Shaping an antibody Fv against nuclear transport factor 2

Our target is nuclear transport factor 2 from Bdelloidea: MTDEQVKDVGKAFIQHYYQTFDTGSRESVAALYEPSVGRMDFNGAKTAVGVAEITERLRSYTFTTINHTVSTIDIQQTYDNGILIVVTGMLRADNDQPMQFTETFLLKGANNSWFVVNNFFRLVFHG

Our starting binder is this antibody Fv: VH: QITLKESGPTLVKPTQTLTLTCTFSGFSLNTFLLIVSWIRQPPGKALEWLASILVDGETYYNPSLKSRLTVTKDTSKNQVVLTMTNMDPVDTATYYCARNDGLYFEYWGQGTLVTVSS VL: DIQMTQSPSSLSTSVGDRVTITCRASQDIRNYLAWYQQKPGKAPKLLIYDATSLQSGVASRFSGSGSGTDFTFTISSLQPEDVATYFCQQSFKMPYTFGQGTKLEIK

Predicted structure:
């Protein structure tokens, strides 16, 4: 893929991921992960591995409403034809104050689709 | 209604370990991105931040006290626990637990005075 | 660590007067600053967050301004119930640090 194609795919995926997270079901977010080996790290907590564990984690979240506002997206193709994405932005759950976050995605292609194989989410406690 | 309450000993001898418990009401430890903090205030002095626990994440400690502090959670009791080793008379203070809203301390317990003397 | 220096350390003024308290950070903290009110024997109460934002349920006579290193807390018209100690807190960088406070009294 060209650099432009990789960036277009990464941007579209991030828009879809956060729209799904903010307006869709918890199951819909989990379905964006590779079903058997997808990994989700959330603020240094134990890694959730596979769609079942990721779904359980997402269902445990107590918010009624959530909104991600993306500030920056950095996208690279990896040596092994994955897509590495680093996001910074603001997260607001319910009526809480917005908090700064960073999130990293590694995408792999399969069956004409892109799936998350690695994810790191962190709140940023430093301005 | 969100409330927090500190409980534990009010008198501790030098070198002993202090254990304080923060009990919550009106919310649970399962609250998304819940941050609970411990802050102390020596009599007549400024507040000092001790630690913050992101309950579904990591614990952050004041570096000047990190070797003496441990914060843990007990989900079944809806509690967060502070442990502080090797207490000294300079550690005499009112100890507060608080729930963060973002980076700031919105909900506070009423505090508990801990006196460290022989 | 980021030091927070408040001025004045105490202030005595009349009901209806405008009160101004300043807080200076030892380094640039952008807008990551809060103001608290603490009455004797009570826990602090958050009044202002992000330097200028009024916390829900807080009277509109309270305000904050500034960014970077120099911050100001203002009570537009002092009321009898505003007798307390006021202090700032930075959340730019751990460890979070507090000013020593300003004791506000009424003449």
């Amino acid at each position: 893929m060209t650099d432009e194609q990789v960036k277009d795919v990464g941007k579209a995926f991030i828009q879809h991921y956060y729209q799904t997270f903010d307006t869709g079901s918890r199951e819909s977010v989990a379905a964006l992960y590779e079903p058997s080996v997808g990994r989700m790290d959330f603020n240094g907590a134990k890694t959730a591995v596979g769609v079942a564990e990721i779904t359980e984690r997402l269902r445990s979240y107590t918010f009624t409403t959530i909104n991600h506002t993306v500030s920056t997206i950095d996208i690279q193709q990896t040596y092994d034809n994955g897509i590495l994405i680093v996001v910074t932005g603001m997260l607001r759950a319910d009526n809480d104050q917005p908090m700064q976050f960073t999130e990293t995605f590694l995408l792999k292609g399969a069956n004409n689709s892109w799936f998350v194989v690695n994810n790191f989410f962190r709140l940023v406690f430093h301005g | 209604q969100i409330t927090l309450k500190e409980s534990g000993p009010t008198l501790v001898k030098p070198t002993q370990t202090l254990t304080l418990t923060c009990t919550f009401s009106g919310f649970s430890l399962n609250t998304f991105l819940l941050i609970v903090s411990w802050i102390r205030q020596p009599p007549g002095k400024a507040l000092e931040w001790l630690a913050s626990i992101l309950v579904d994440g990591e614990t952050y400690y004041n570096p000047s006290l990190k070797s003496r502090l441990t914060v843990t959670k007990d989900t079944s009791k809806n509690q967060v626990v502070l442990t502080m080793t090797n207490m000294d008379p300079v550690d005499t203070a009112t100890y507060y637990c608080a729930r963060n809203d973002g980076l700031y301390f919105e909900y506070w317990g009423q505090g508990t005075l801990v006196t460290v003397s022989s | 660590d980021i030091q927070m220096t408040q001025s004045p350390s105490s202030l005595s003024t009349s009901v209806g007067d405008r009160v101004t308290i300043t807080c200076r950070a030892s380094q640039d903290i952008r807008n990551y600053l809060a103001w608290y009110q603490q009455k004797p024997g009570k826990a602090p109460k958050l009044l202002i967050y992000d330097a200028t934002s009024l916390q829900s349920g807080v009277a509109s006579r309270f305000s904050g301004s500034g960014s970077g290193t120099d911050f100001t807390f203002t009570i537009s018209s002092l009321q009898p119930e505003d007798v307390a100690t006021y202090f700032c807190q930075q959340s730019f960088k751990m460890p979070y640090t507090f000013g020593q406070g300003t004791k506000l009294e009424i003449k």

The site combines a hydrophobic patch around F42, Y61, F63, I66 and L91, an acidic loop from D94 to Q97, and a C-terminal stretch carrying R122, L123 and F125. Target residues have no prefix, while H: and L: mark the binder's heavy and light chains, each numbered sequentially. All the structures and binding effects here come from computational prediction, and none from a laboratory measurement. Each design is built on the best one so far, the parent, and compared with it.

We begin with H:E58->R in CDR-H2, and predicted affinity falls sharply. The glutamate forms a salt bridge with R122, lies against G44 and shares a backbone hydrogen bond with N43. With arginine, the binder cannot be placed reliably. A likely reason is that a positive charge now faces R122.

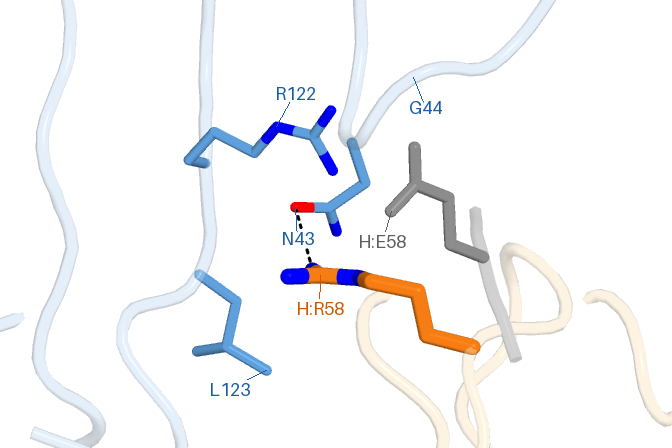
H:E58->R, with the old side chain gray, the new one orange, and target residues N43, G44, R122 and L123 blue. Throughout, dashed lines are the polar contacts of just the one model drawn; the text follows the consensus of the predictions, so the two can differ.

In CDR-H1, H:N30->W with H:F32->I ranks far worse. H:N30 only grazes S60 and T62, whereas H:F32 sits among F42, Y61, F63, I66, L91 and A93. One change adds bulk at the edge and the other removes a ring from the middle. Without a dependable structure, this design alone cannot tell us which matters.

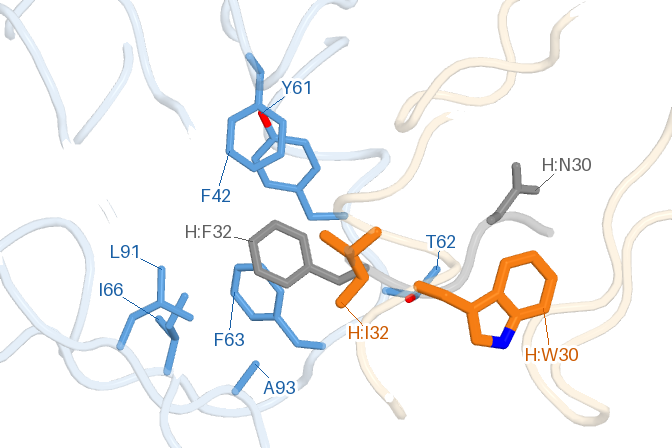
H:N30->W and H:F32->I with target residues F42, Y61, T62, F63 and I66.

Pairing H:L33->W with L:Y96->H gives a large predicted loss. The leucine rests on F42, L91 and L123, and the CDR-L3 tyrosine just reaches F125. The new binding mode is uncertain. Tryptophan may be too big for the leucine's space, though the histidine could also contribute.

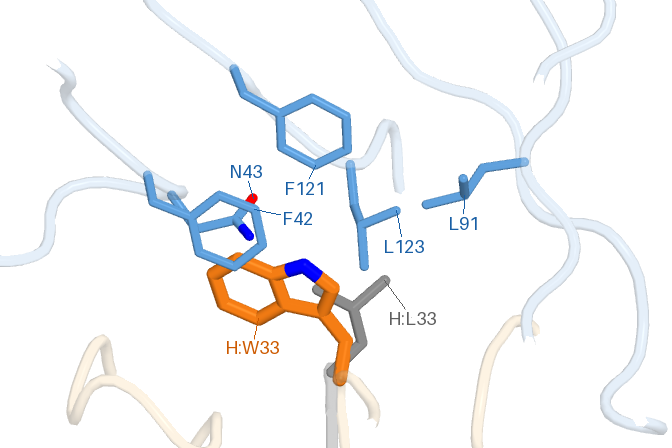
H:L33->W, laid onto the parent's pose, with target residues F42, L91, F121 and L123.

Next come H:T31->H, H:D101->S and L:Y96->W, and predicted affinity rises. Where threonine hardly meets T62, H:H31 hydrogen-bonds to it through the backbone and also bonds to D94. In CDR-H3, H:S101 keeps the aspartate's hydrogen bond to the Q97 backbone without holding a negative charge near D96. L:W96 lies against F125, which tyrosine only brushed. Nearby, H:N30 and H:F32 now pair with the T62 backbone. Any of these could help, and all three changes go into the new parent.

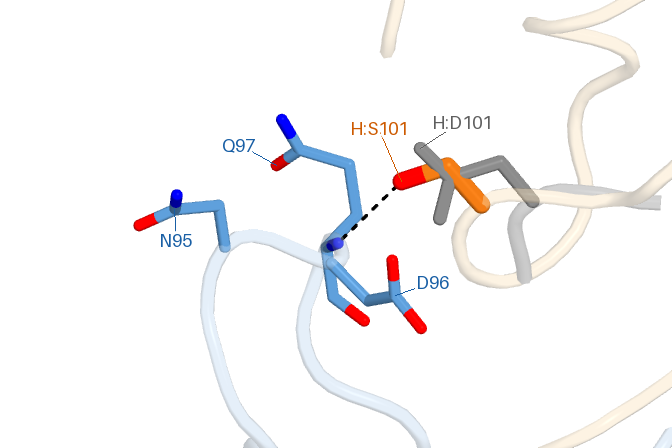
H:D101->S beside target residues N95, D96 and Q97.

The combination of H:S28->R, H:G102->K and L:Y32->L is predicted to destabilize the complex severely. In the parent, the serine touches T62, the tyrosine touches G127, and the glycine skims Q97, P98 and M99. No trustworthy arrangement emerges afterward. Perhaps lysine lacks room where there was no side chain, but the changes cannot be separated.

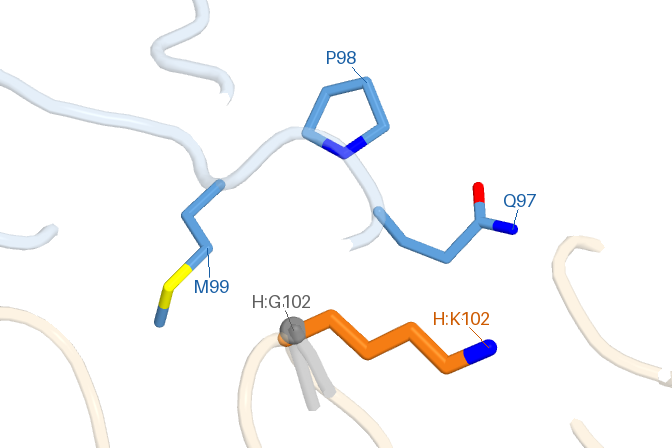
H:G102->K with target residues Q97, P98 and M99.

With H:N30->S and L:K93->V, we get a predicted gain. Serine preserves the backbone pairing with T62, and the short, branched valine settles against H126, which lysine scarcely reached. H:H31 also picks up F63, and H:F32 picks up F121. Closer packing may explain the gain, though neither change can claim it alone. Both carry forward.

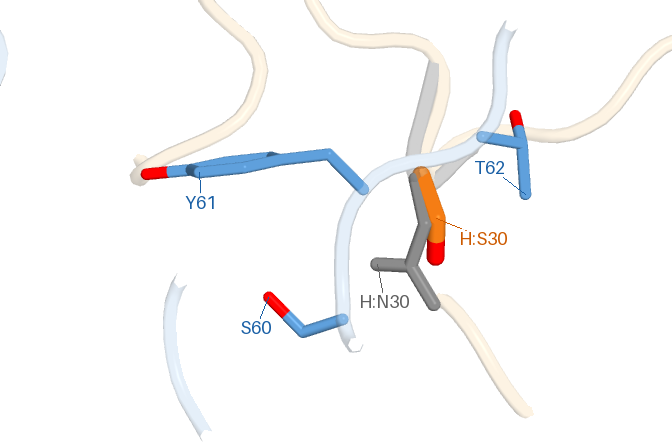
H:N30->S beside target residues S60, Y61 and T62.

Now take H:V55->W, H:E58->N and L:W96->V: predicted affinity decreases steeply. The parent has H:V55 on Y61, H:E58 paired with R122 and L:W96 on F125. This design enlarges the first, neutralizes the second and shrinks the third, and its structure is too uncertain to show which is responsible.

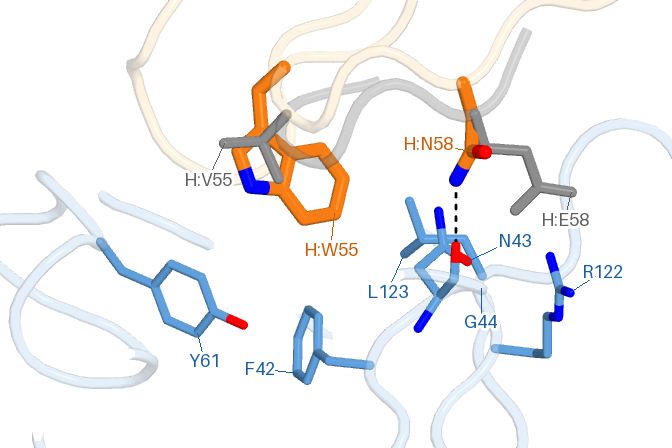
H:V55->W and H:E58->N with target residues F42, N43, Y61 and R122.

H:R99->I together with L:V93->T ranks much worse. The CDR-H3 arginine makes a salt bridge with D96, and the valine contacts H126. The new complex has no well-defined geometry. Losing a positive partner for the acidic loop is a plausible cause, although threonine also adds polarity beside H126.

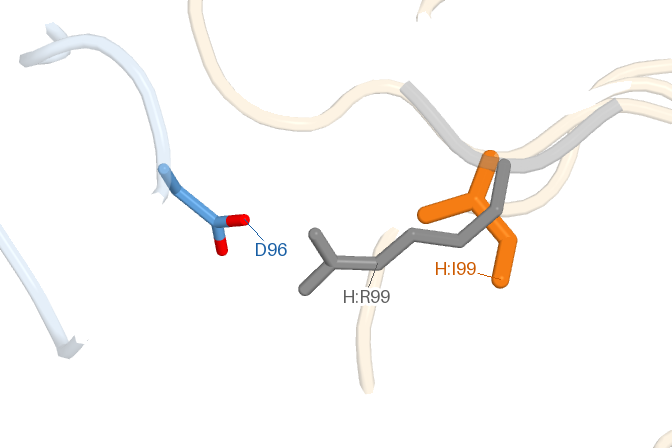
H:R99->I, laid onto the parent's pose, with target residue D96.

A single change, H:S30->P, brings a large predicted loss. Proline touches S60 and still hydrogen-bonds to T62, but serine's backbone-to-backbone pairing is gone, and H:H31 and H:F32 lose their bonds to T62. Proline has no amide hydrogen and restricts the backbone, so it probably bends CDR-H1 out of register with this target loop.

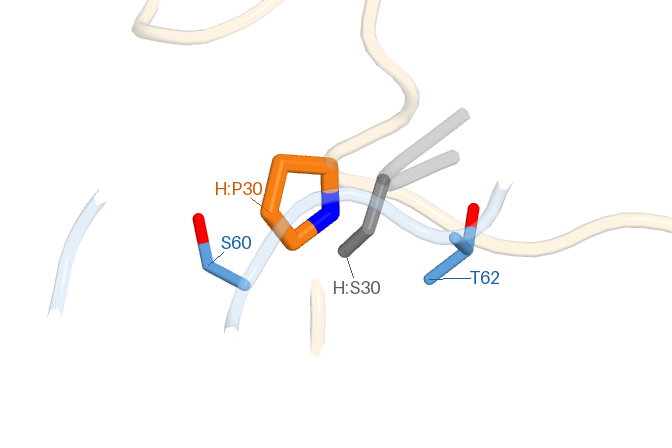
H:S30->P with target residues S60 and T62.

When we combine H:L33->F, H:G102->L and L:Y32->K, predicted affinity falls a long way. H:L33 in this parent fits against L91, R92, A93 and L123, H:G102 lightly meets Q97 through M99, and L:Y32 has no lasting contact. The binder finds no convincing placement. Both heavy-chain positions again receive larger residues, so crowding is a reasonable but untested explanation.

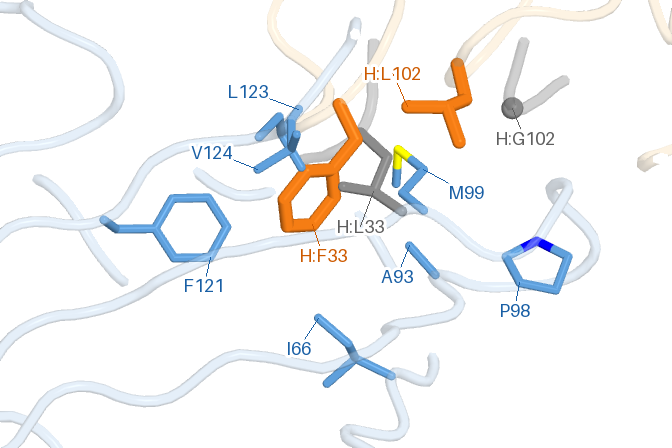
H:L33->F and H:G102->L with target residues A93, P98, M99 and L123.

H:L54->M with L:F92->Q is predicted to destabilize the complex strongly. Methionine keeps the leucine's contact with F125 and trades N43 for L123. Glutamine only grazes H126, where phenylalanine lay against it. L:V93 also loses H126, H:L103 loses M99 and H:H31 loses F63. The interface seems to loosen in several places, and either change could start that.

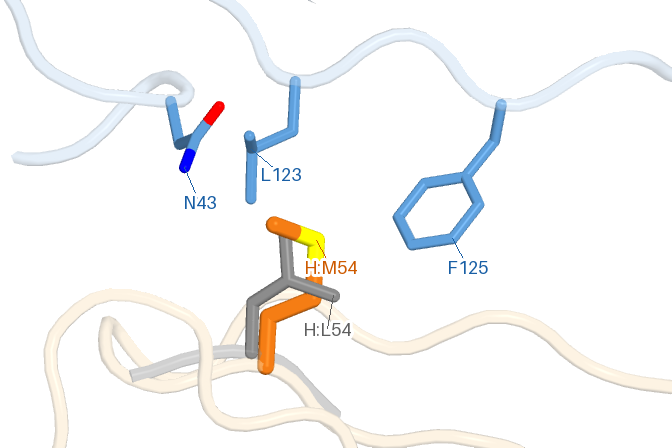
H:L54->M with target residues N43, L123 and F125.

Back in CDR-H2, H:E58->W leaves predicted affinity about level. The salt bridge disappears, and the indole lies against G44 and R122 instead. Aromatic rings pair well with arginine, so this packing may make up for the lost charge pair. The position apparently needs compatibility with R122 more than it needs an acid. The parent keeps its glutamate.

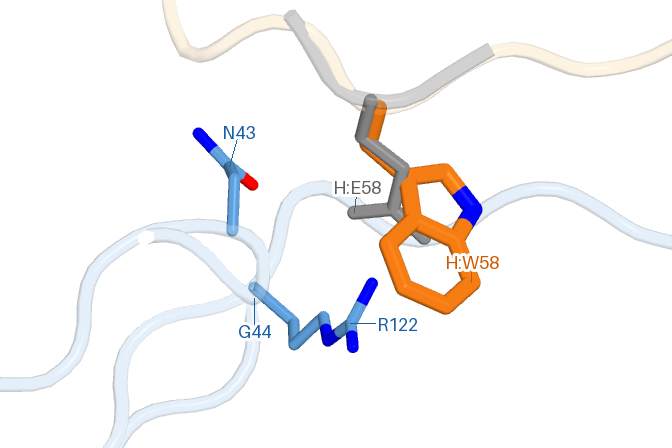
H:E58->W with target residues N43, G44 and R122.

Two lysines, H:S30->K and H:L33->K, produce a heavy predicted loss. They replace the serine that pairs with T62 and the leucine beside L91, A93 and L123, and the binding mode becomes unclear. Burying a charge against that largely nonpolar surface is likely costly, though position 30 may share the blame.

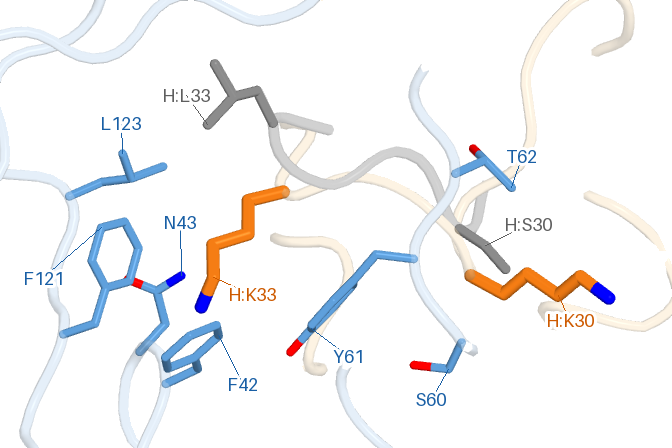
H:S30->K and H:L33->K, laid onto the parent's pose, with target residues F42, S60, T62 and L123.

The design carrying H:S30->D, H:S101->R and L:W96->P ranks far worse. The parent uses these positions to bond to the backbones of T62 and Q97 and to cover F125. New charges, extra bulk and a proline in place of a broad ring arrive together, and there is no reliable structure to tell their effects apart.

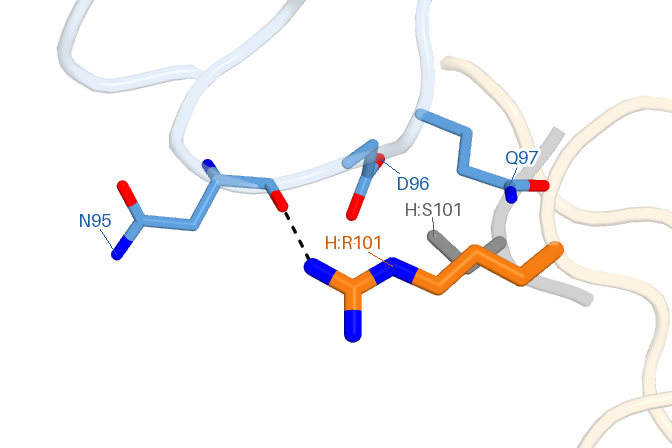
H:S101->R beside target residues N95, D96 and Q97.

H:S101->D restores the starting residue, and predicted affinity decreases greatly. Aspartate still touches Q97 but lacks serine's hydrogen bond to its backbone. Over in CDR-H1, H:S30 and H:H31 lose their bonds to T62. I would infer that an acid near D96 disturbs how the whole binder sits. Because this change stands alone, it supports a real role for serine in the earlier three-change gain.

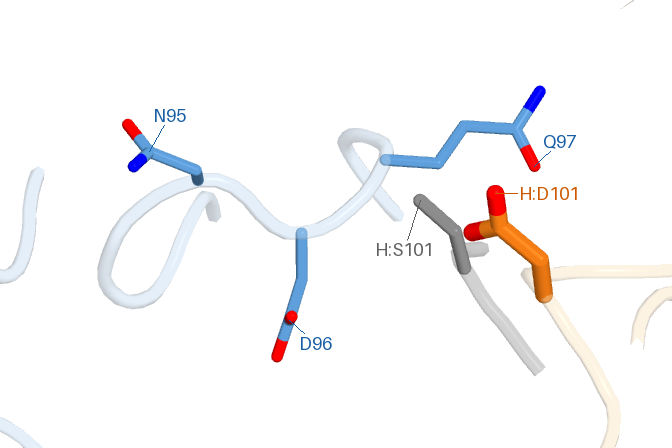
H:S101->D beside target residues N95, D96 and Q97.

With H:F32->I by itself, predicted affinity increases. Isoleucine retains F21, F42, Y61, F63, I66 and the backbone bond with T62. It gives up L91 and F121, while neighboring H:L33 gains M99. The contacts alone do not explain the gain, though a smaller hydrophobic residue may fit with less strain. This becomes the parent. It also casts suspicion on H:N30->W in the earlier pairing, although that design had a different parent.

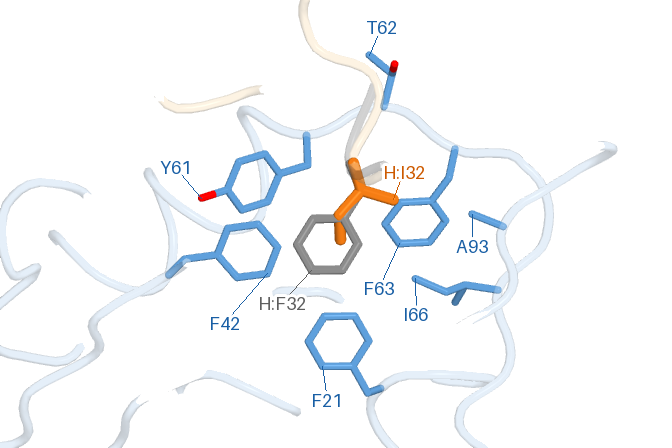
H:F32->I among target residues F21, F42, Y61, F63 and I66.

For H:S101->Q with L:M94->Y, the result is a large predicted loss. Serine bonds to the Q97 backbone, while methionine rests on F125 and pairs with H126 through the backbone. Neither replacement holds a consistent contact. The binder shifts, with H:I32 losing F21 and H:L33 losing R92 and M99. One or both larger side chains may not fit the parent's binding mode.

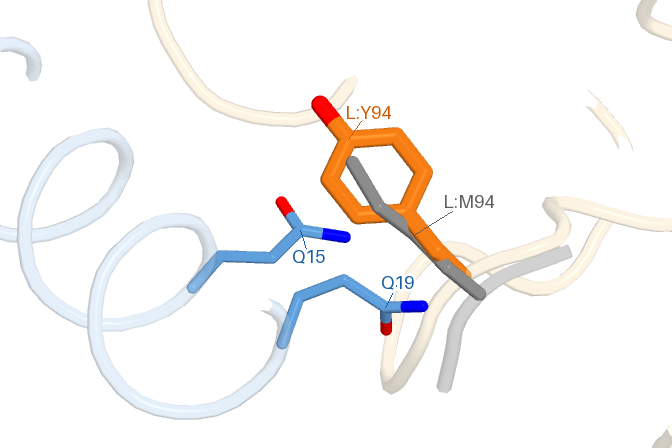
L:M94->Y, with the parent laid onto the new pose, and target residues Q15 and Q19.

The best design overall carries H:N30->S, H:T31->H, H:F32->I, H:D101->S, L:K93->V and L:Y96->W. It ranks far better than the start, and its interface is predicted with confidence.

Here is its sequence: VH: QITLKESGPTLVKPTQTLTLTCTFSGFSLSHILLIVSWIRQPPGKALEWLASILVDGETYYNPSLKSRLTVTKDTSKNQVVLTMTNMDPVDTATYYCARNSGLYFEYWGQGTLVTVSS VL: DIQMTQSPSSLSTSVGDRVTITCRASQDIRNYLAWYQQKPGKAPKLLIYDATSLQSGVASRFSGSGSGTDFTFTISSLQPEDVATYFCQQSFVMPWTFGQGTKLEIK

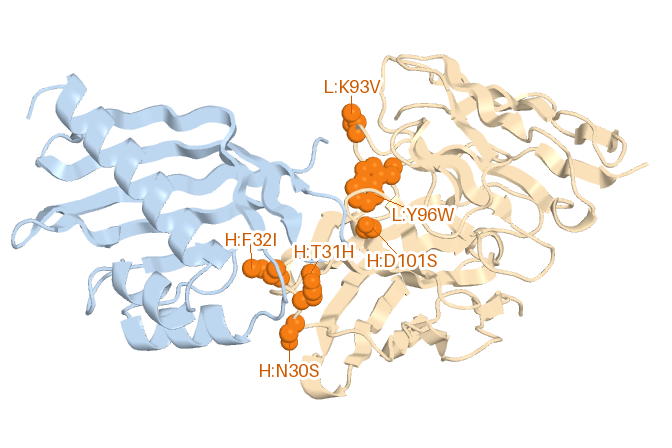
The whole final complex, with the target pale blue, the binder pale orange and the side chains that differ from the start as orange spheres.

So what does this target want? The predictions favor a CDR-H1 that hydrogen-bonds along T62, with a small residue such as H:S30 and with H:H31 reaching D94. They favor medium aliphatic side chains next door: H:I32 in the patch formed by F21, F42, Y61, F63 and I66, and H:L33 against L91, M99 and L123. At the acidic loop, the favored arrangement has a positive H:R99 facing D96 and a small, neutral H:S101 bonding to the Q97 backbone. F125 is surrounded by hydrophobic and aromatic residues, namely H:I35, H:L54, H:Y60, H:L103, L:M94 and L:W96. Opposite R122, glutamate and tryptophan at H:58 do about equally well.

The clearest things to avoid, by these predictions, are arginine at H:58, proline at H:30 and aspartate at H:101. More tentatively, since these changes only appear alongside others, the predictions disfavor bulk or charge at H:33, long side chains at H:101 and H:102, removing H:R99, and stripping the aromatic rings from L:F92 and L:W96.